Reshaping a minibinder against a phage tail assembly protein

The starting design is a 76-residue minibinder made of two helices joined by a loop. It sits against a mostly helical surface of a phage tail assembly protein from Rhodoblastus sphagnicola.

Target sequence: MNEDFMSEETMGGAAADEPKIVDFDAGETFDGETVALKRPFKLKGVTYKQVALRIPTGADYERSTRKDAKLDTFGLLTAFTGLPIEALQKMASVDAKALDVALGKLLWG

Starting design: SKKKKAVKEAKKAAENALDAADDEKERLRKKGKFSFKTLMAIFRRVFENIRRYFLLYAEYKDEIEEEEEEEEEEEQ

In silico complex, binder last:
Amino acid sequence: MNEDFMSEETMGGAAADEPKIVDFDAGETFDGETVALKRPFKLKGVTYKQVALRIPTGADYERSTRKDAKLDTFGLLTAFTGLPIEALQKMASVDAKALDVALGKLLWG
Amino acid sequence: SKKKKAVKEAKKAAENALDAADDEKERLRKKGKFSFKTLMAIFRRVFENIRRYFLLYAEYKDEIEEEEEEEEEEEQ
């Protein structure tokens, strides 16, 4: 049986020593930052008004840095935003800049 | 245009960063040194290239939309 997740030698838990992130308001995103879009848009019947950032797992980091991610170069961003590639492509520049700032804060800040 | 060229160059840089990341991960796995710490170092490099491409892409299409709006105003 192939239940062996050897690629997770550290559970996403290395980043999960932050339990107080969930103290907000019963976080639907567990205190990941939420970015409200200045230019909401609709894509395939889904209306996008905000982006809830998420803390990715180690598997997400590994998957987003594979060579085959070149087929959808924004694929790394789907791991942090939960948005499909097409939504990232449709996003207004002002919202892309806001998302970039929020991502930087989440990851490095 | 200069902006279209910049977006194209940023896309290529992101693609090259992914190739390099994949090669580095393979190298580390063969040496038994692949870990979350080394993965995050690789990820940081890839992320910087992809975010730059993302921002330029979004900016380029937004500017085209503005140019079309300005042309419509000038037709009055």

The binder's second helix lays aromatic and aliphatic side chains across a hydrophobic surface that includes target Y61, F74, L76, L107 and W108. Its first helix meets the more polar stretch from target E62 to K70. Every structure and binding outcome here comes from computation, and none from experiment.

Trial 1 makes the changes L18A+L39A+Y57R. Binder L18 rests on target T65, A69 and K70, L39 on target Y61 and E62, and Y57 on target F74 and Q89. Predicted affinity falls sharply, and the binder cannot be placed reliably. Losing packing at several sites is a plausible cause, though their separate effects are unknown.

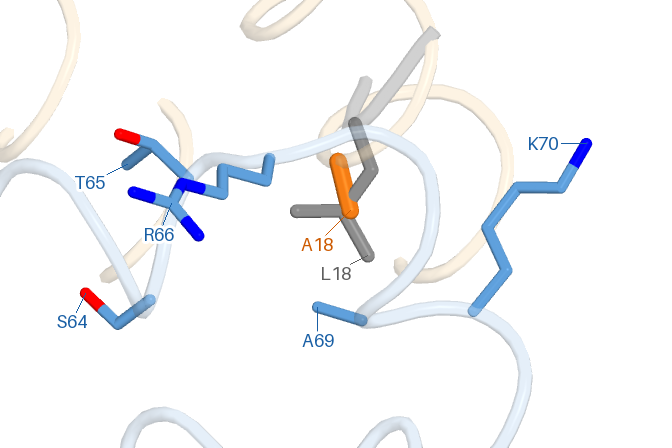
L18A, overlaid on the earlier design's pose, with the old side chain gray, the new one orange, and target residues including T65, A69 and K70 blue. Each close-up shows one of several predicted models, with close polar atoms joined by dashes; the text follows the consensus of the predictions, so the two can differ.

Trial 2 tries A58Y, where the alanine touches target S93. The variant is a much poorer predicted binder. The tyrosine hydrogen-bonds to the backbone of target L88 and meets M91, A92, S93 and A96, but binder F54 loses target L88 and L99, and binder I50 loses target L77. The bulky ring may pry that hydrophobic packing apart.

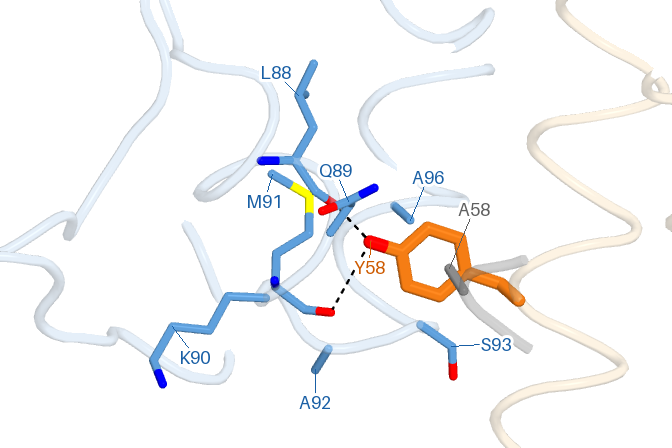
A58Y beside target L88, M91, S93 and A96.

Trial 3 combines L39D+L55K+K61L. Binder L39 lies against target Y61 and E62, L55 lies against target A96, K97 and D100, and K61 hydrogen-bonds to the target backbone from Q89 to M91. The predicted loss is large, with no dependable pose. Like charges placed near target E62 and K97 could contribute, as could leucine's inability to form side-chain hydrogen bonds.

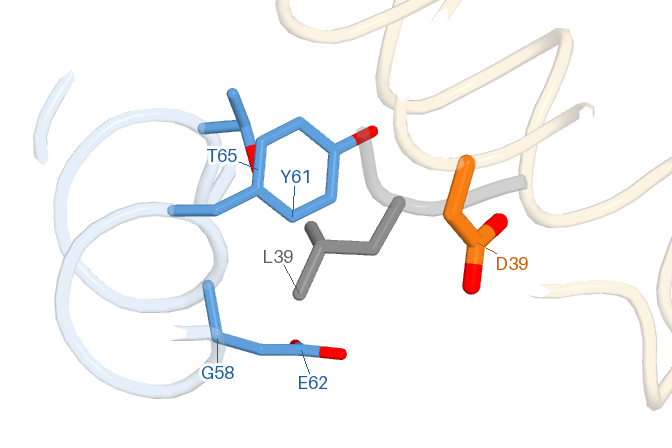
L39D near target Y61, E62 and T65.

Trial 4 makes L55F alone, replacing the leucine that contacts target A96, K97 and D100. This is predicted to destabilize the complex severely. The binder's placement is too uncertain to read contacts from, but a rigid ring may not fit where leucine does.

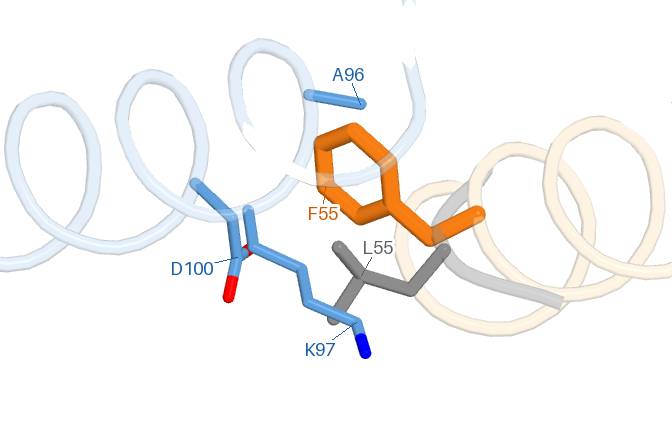
L55F with target A96, K97 and D100.

Trial 5 introduces M40R+F43Q+Y53F. Binder M40 touches target Y61, F43 nestles among target Y61, T65, L76, F80, L107 and W108, and Y53 meets target T73 and F74. The design is predicted to bind more weakly. R40 hydrogen-bonds to the backbone of target L107 and F53 keeps the tyrosine's partners, while Q43 retains only target Y61 and T65. Lost hydrophobic burial at 43 is a likely contributor, although this trial does not isolate it.

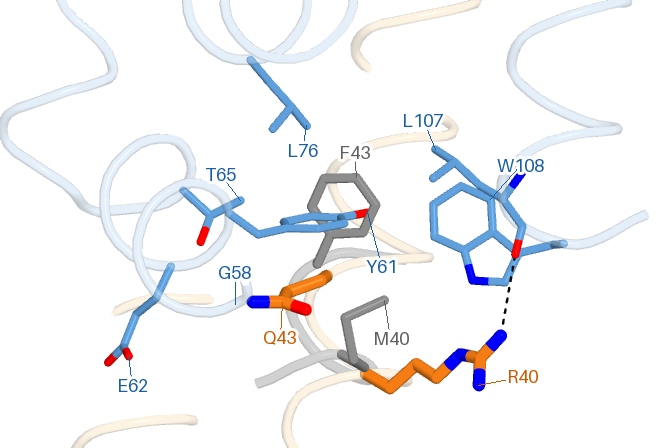
F43Q and M40R among target Y61, T65, L107 and W108.

Trial 6 tests V46R, at a valine resting on target T65. Predicted affinity falls. The arginine hydrogen-bonds to the backbone of target S64, but binder L18 leaves target T65 and binder K25 loses its bond to the backbone of target E62. The long side chain seems to disturb the seating of the first helix.

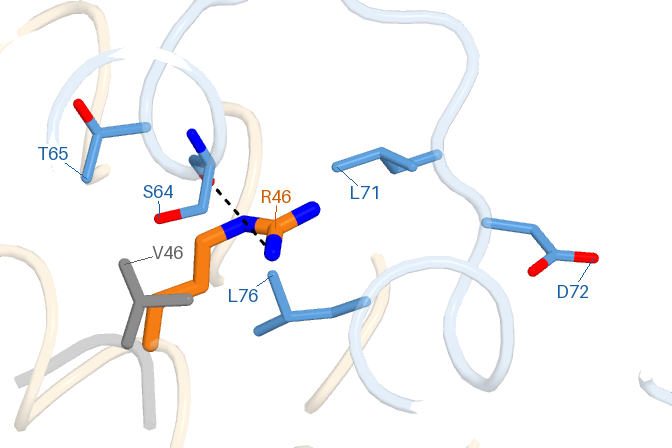
V46R next to target S64, T65 and L76.

Trial 7 makes F47Y, on a ring lying against target L76, L107 and W108. The variant is predicted to bind more tightly and becomes the best design so far, so Y47 is carried forward. Tyrosine keeps the same partners and shows no new hydrogen bond, which leaves the gain unexplained by the contacts.

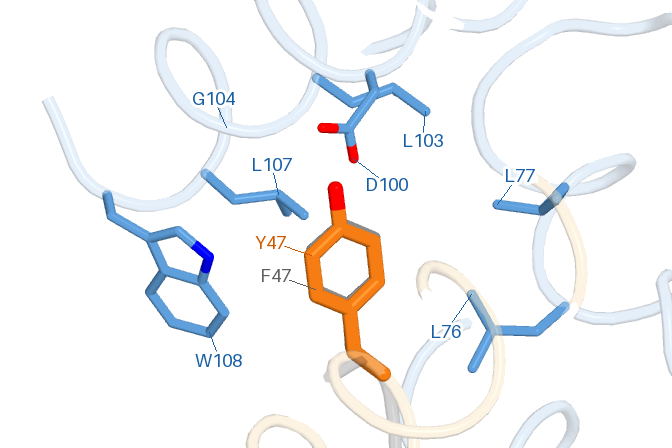
F47Y among target L76, D100, L107 and W108.

Trial 8 tries A21M, where the alanine only grazes target T65. The result is a predicted loss. Methionine settles onto target T65, while binder L18 loses target T65 and A69 and binder E15 loses target K70. The added bulk probably displaces its neighbours.

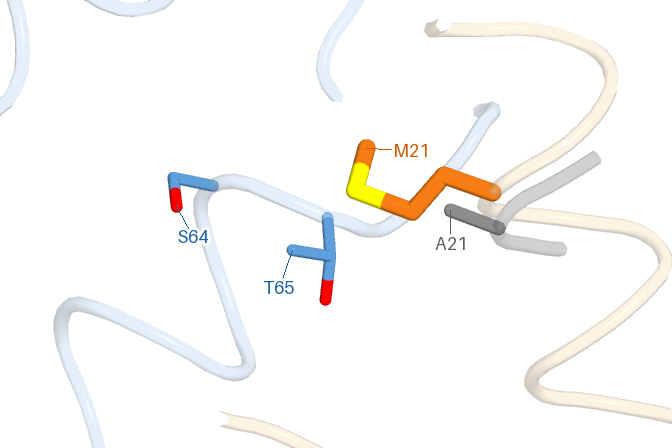
A21M beside target S64 and T65.

Trial 9 makes E71A, in the binder's acidic end, where the glutamate has no lasting target contact. Predicted affinity is essentially unchanged, and the change is not kept. Alanine likewise stays clear of the target, which probably explains the indifference.

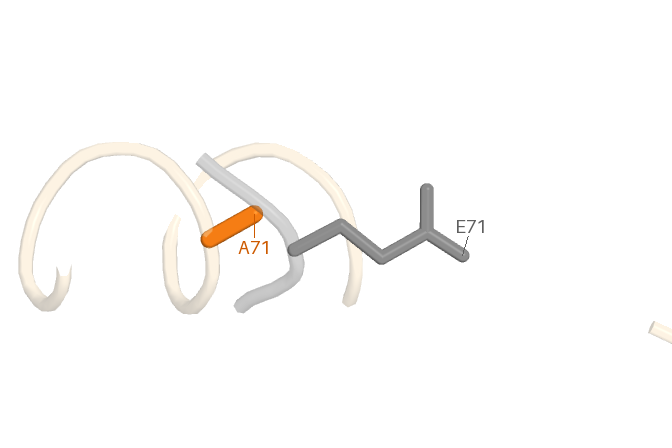
E71A, with the old binder overlaid on the new pose and no target residue nearby.

Trial 10 tests A14N, at an alanine that brushes target T73. This gives a poorer predicted binder. Asparagine finds no stable partner, and binder D19 stops packing against target K70, although binder I42 reaches target T65. These small shifts offer no clear explanation.

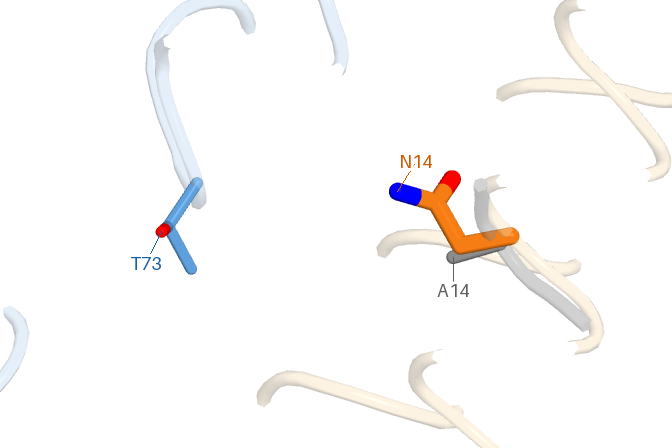
A14N with target T73.

Trial 11 makes E66A, replacing a binder glutamate that has no consistent partner on the target. Predicted binding stays about level, so E66 remains. Alanine makes no steady contact either, suggesting that the position contributes little.

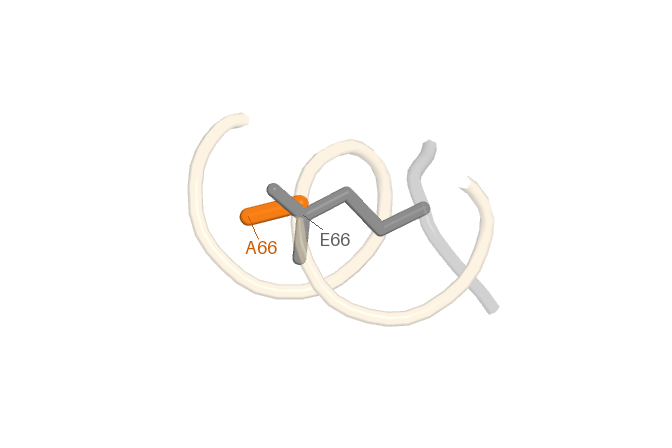
E66A, with the old binder laid onto the new pose and no target residue in range.

Trial 12 combines L39M+V46F+E48G. Binder L39 contacts target Y61 and E62, V46 contacts target T65, and E48 skims target W108. Predicted affinity falls steeply. M39 meets target G58 and Y61, F46 and G48 hold no lasting contact, and the first helix shifts its contacts toward target T73. A poorly fitting ring at 46 or a helix loosened by glycine could be responsible.

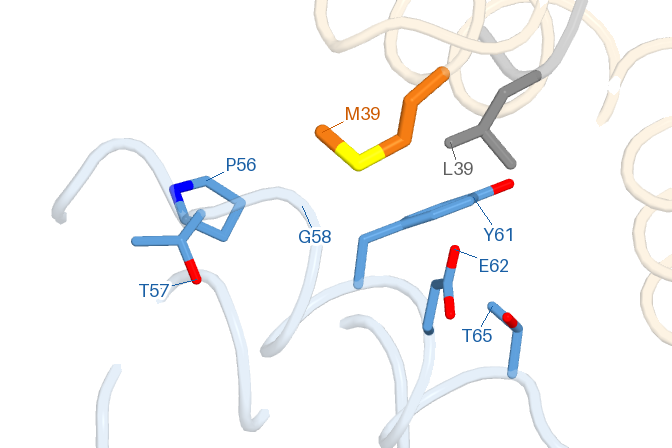
L39M near target G58, Y61 and E62.

Trial 13 introduces K3L+L18I+E74A. Binder K3 and E74 have no regular target partners, whereas L18 touches target T65, A69 and K70. The set is predicted to stabilize the complex, and all three changes join Y47 in the best design so far. I18 now rests on target K67 and T73, binder A14 and E15 gain target T73, and binder D19 trades target K70 for K67. Isoleucine may reseat the first helix, but its effect is not separated from the other two.

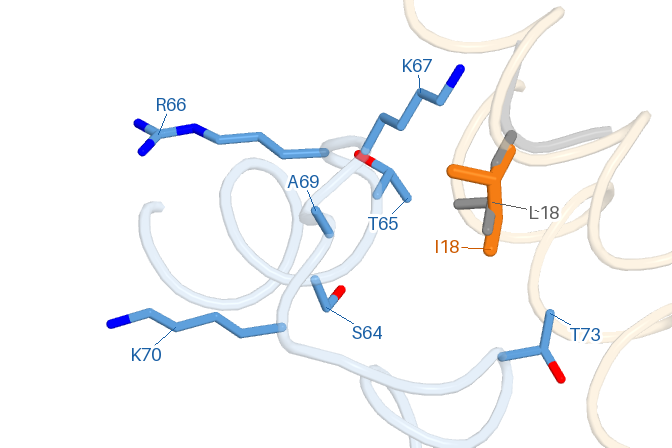
L18I among target T65, K67, K70 and T73.

Trial 14 reverses a charge with K8E, at a lysine that does not engage the target. There is no clear predicted gain or loss, and K8 stays. The glutamate is also unengaged, yet binder E15 and I18 move from target T73 back to K70. The first helix may therefore have more than one comparable seating.

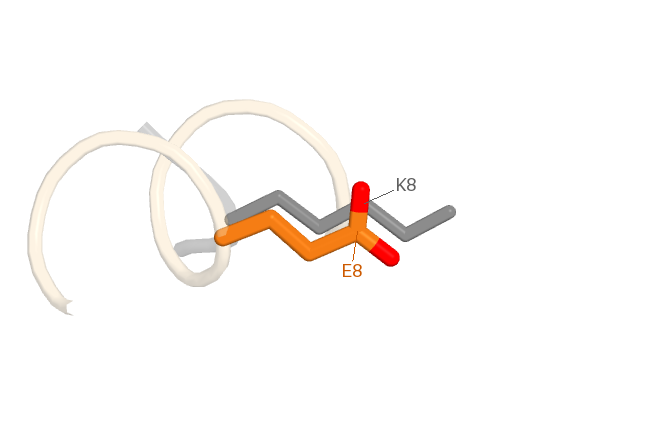
K8E, with no target residue close enough to draw.

Trial 15 makes Y47L+L55T+K61Y. Binder Y47 lies on target L76, L107 and W108, L55 on target A96, K97 and D100, and K61 on target Q89 and K90. The variant is predicted to bind far more weakly. L47 touches target L76 and F80 but loses L107 and W108, T55 keeps only target D100, and Y61 only target K90. Thinner packing along the second helix is the likely shared cause.

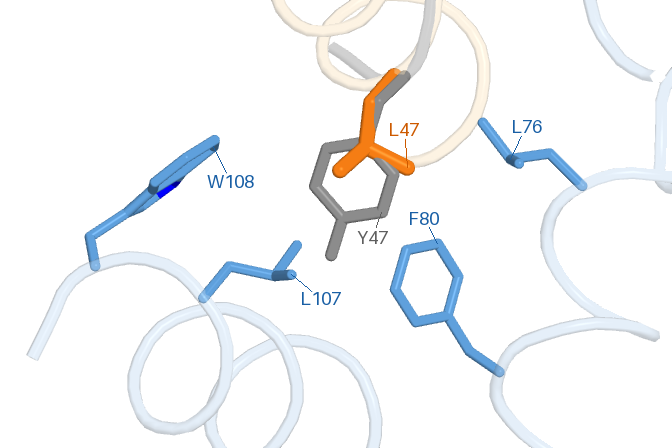
Y47L near target L76, F80, L107 and W108, with the old binder overlaid on the new pose.

Trial 16 tests F43I, replacing the ring surrounded by target Y61, T65, L76, F80, L107 and W108. It is predicted to destabilize the complex. Like glutamine earlier, isoleucine reaches only target Y61 and T65. Hydrophobicity alone appears insufficient here, and the reach and flat shape of the ring probably matter.

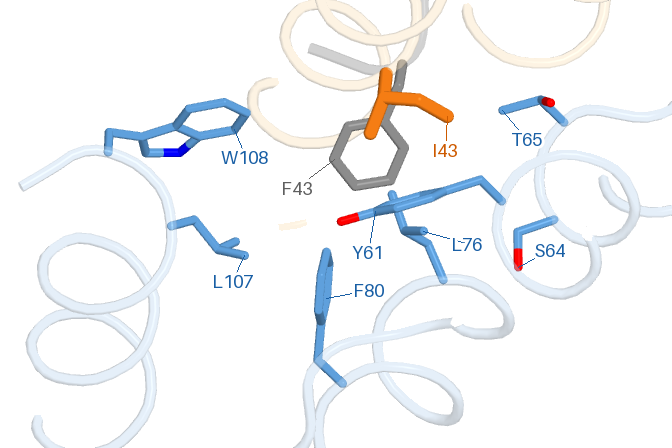
F43I among target Y61, T65, F80 and W108.

Trial 17 tries K33R in the binder's loop, where the lysine has no persistent target contact. Predicted affinity holds about steady, and the change is dropped. Arginine preserves the charge and also stays off the target, so presumably little is altered.

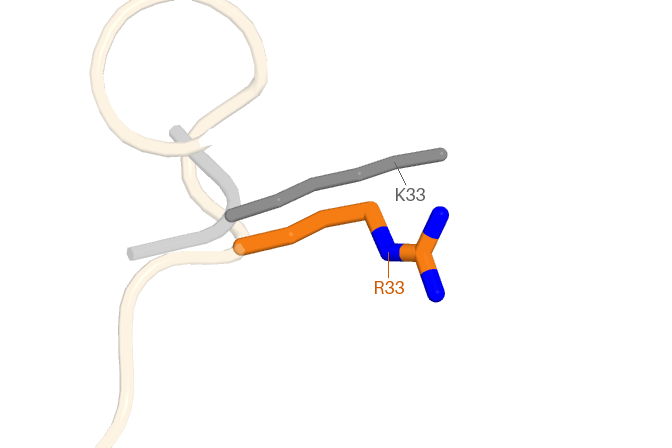
K33R, with no target residue near enough to show.

Trial 18 combines D22W+F36R+E59Q. Binder D22 hydrogen-bonds to the backbone of target K67, F36 leans on target Y61, and E59 lightly touches target S93 and K97. The outcome is a predicted loss. W22 lies against target R66 and K67 without the hydrogen bond, R36 has no stable partner, and Q59 just brushes target S93. The new packing may not repay the lost bond and aromatic contact.

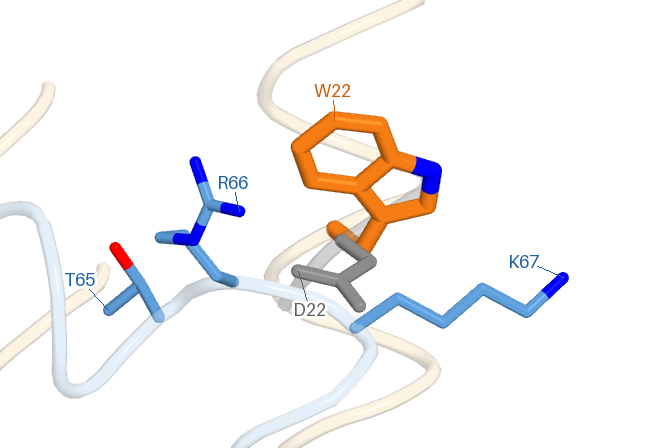
D22W beside target T65, R66 and K67.

The best design overall comes from trial 13 and carries K3L+L18I+F47Y+E74A. It is a far better predicted binder than the start, and its interface is modelled with confidence.

Final design: SKLKKAVKEAKKAAENAIDAADDEKERLRKKGKFSFKTLMAIFRRVYENIRRYFLLYAEYKDEIEEEEEEEEEAEQ

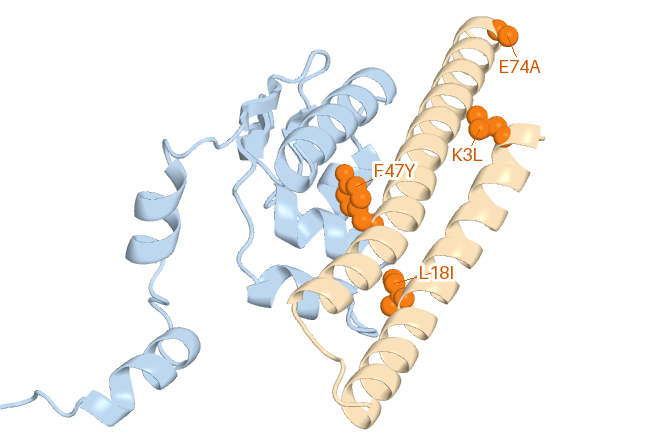
The whole final complex, with the target pale blue, the binder pale orange and side chains that differ from the start as orange spheres.

Against this target, the predictions favor a hydrophobic second helix with phenylalanine at binder position 43 and tyrosine at 47, both reaching target L76, L107 and W108. They prefer leucine at 55 and compact side chains at 46 and 58, namely valine and alanine. Binder I50 and F54 extend the hydrophobic face and R51 forms a salt bridge with target D100, though none of these is varied. On the first helix, the favored design places I18 against target K67 and T73, with binder D19 and D22 making polar contacts to target K67 and binder K25 and R29 pairing with target E62.

The predictions argue against giving up the rings at binder positions 43 and 47, and against adding bulk at 21, 46, 55 or 58, where a new contact can cost existing ones. Single changes away from the interface, at 8, 33, 66 and 71, make little difference to predicted affinity.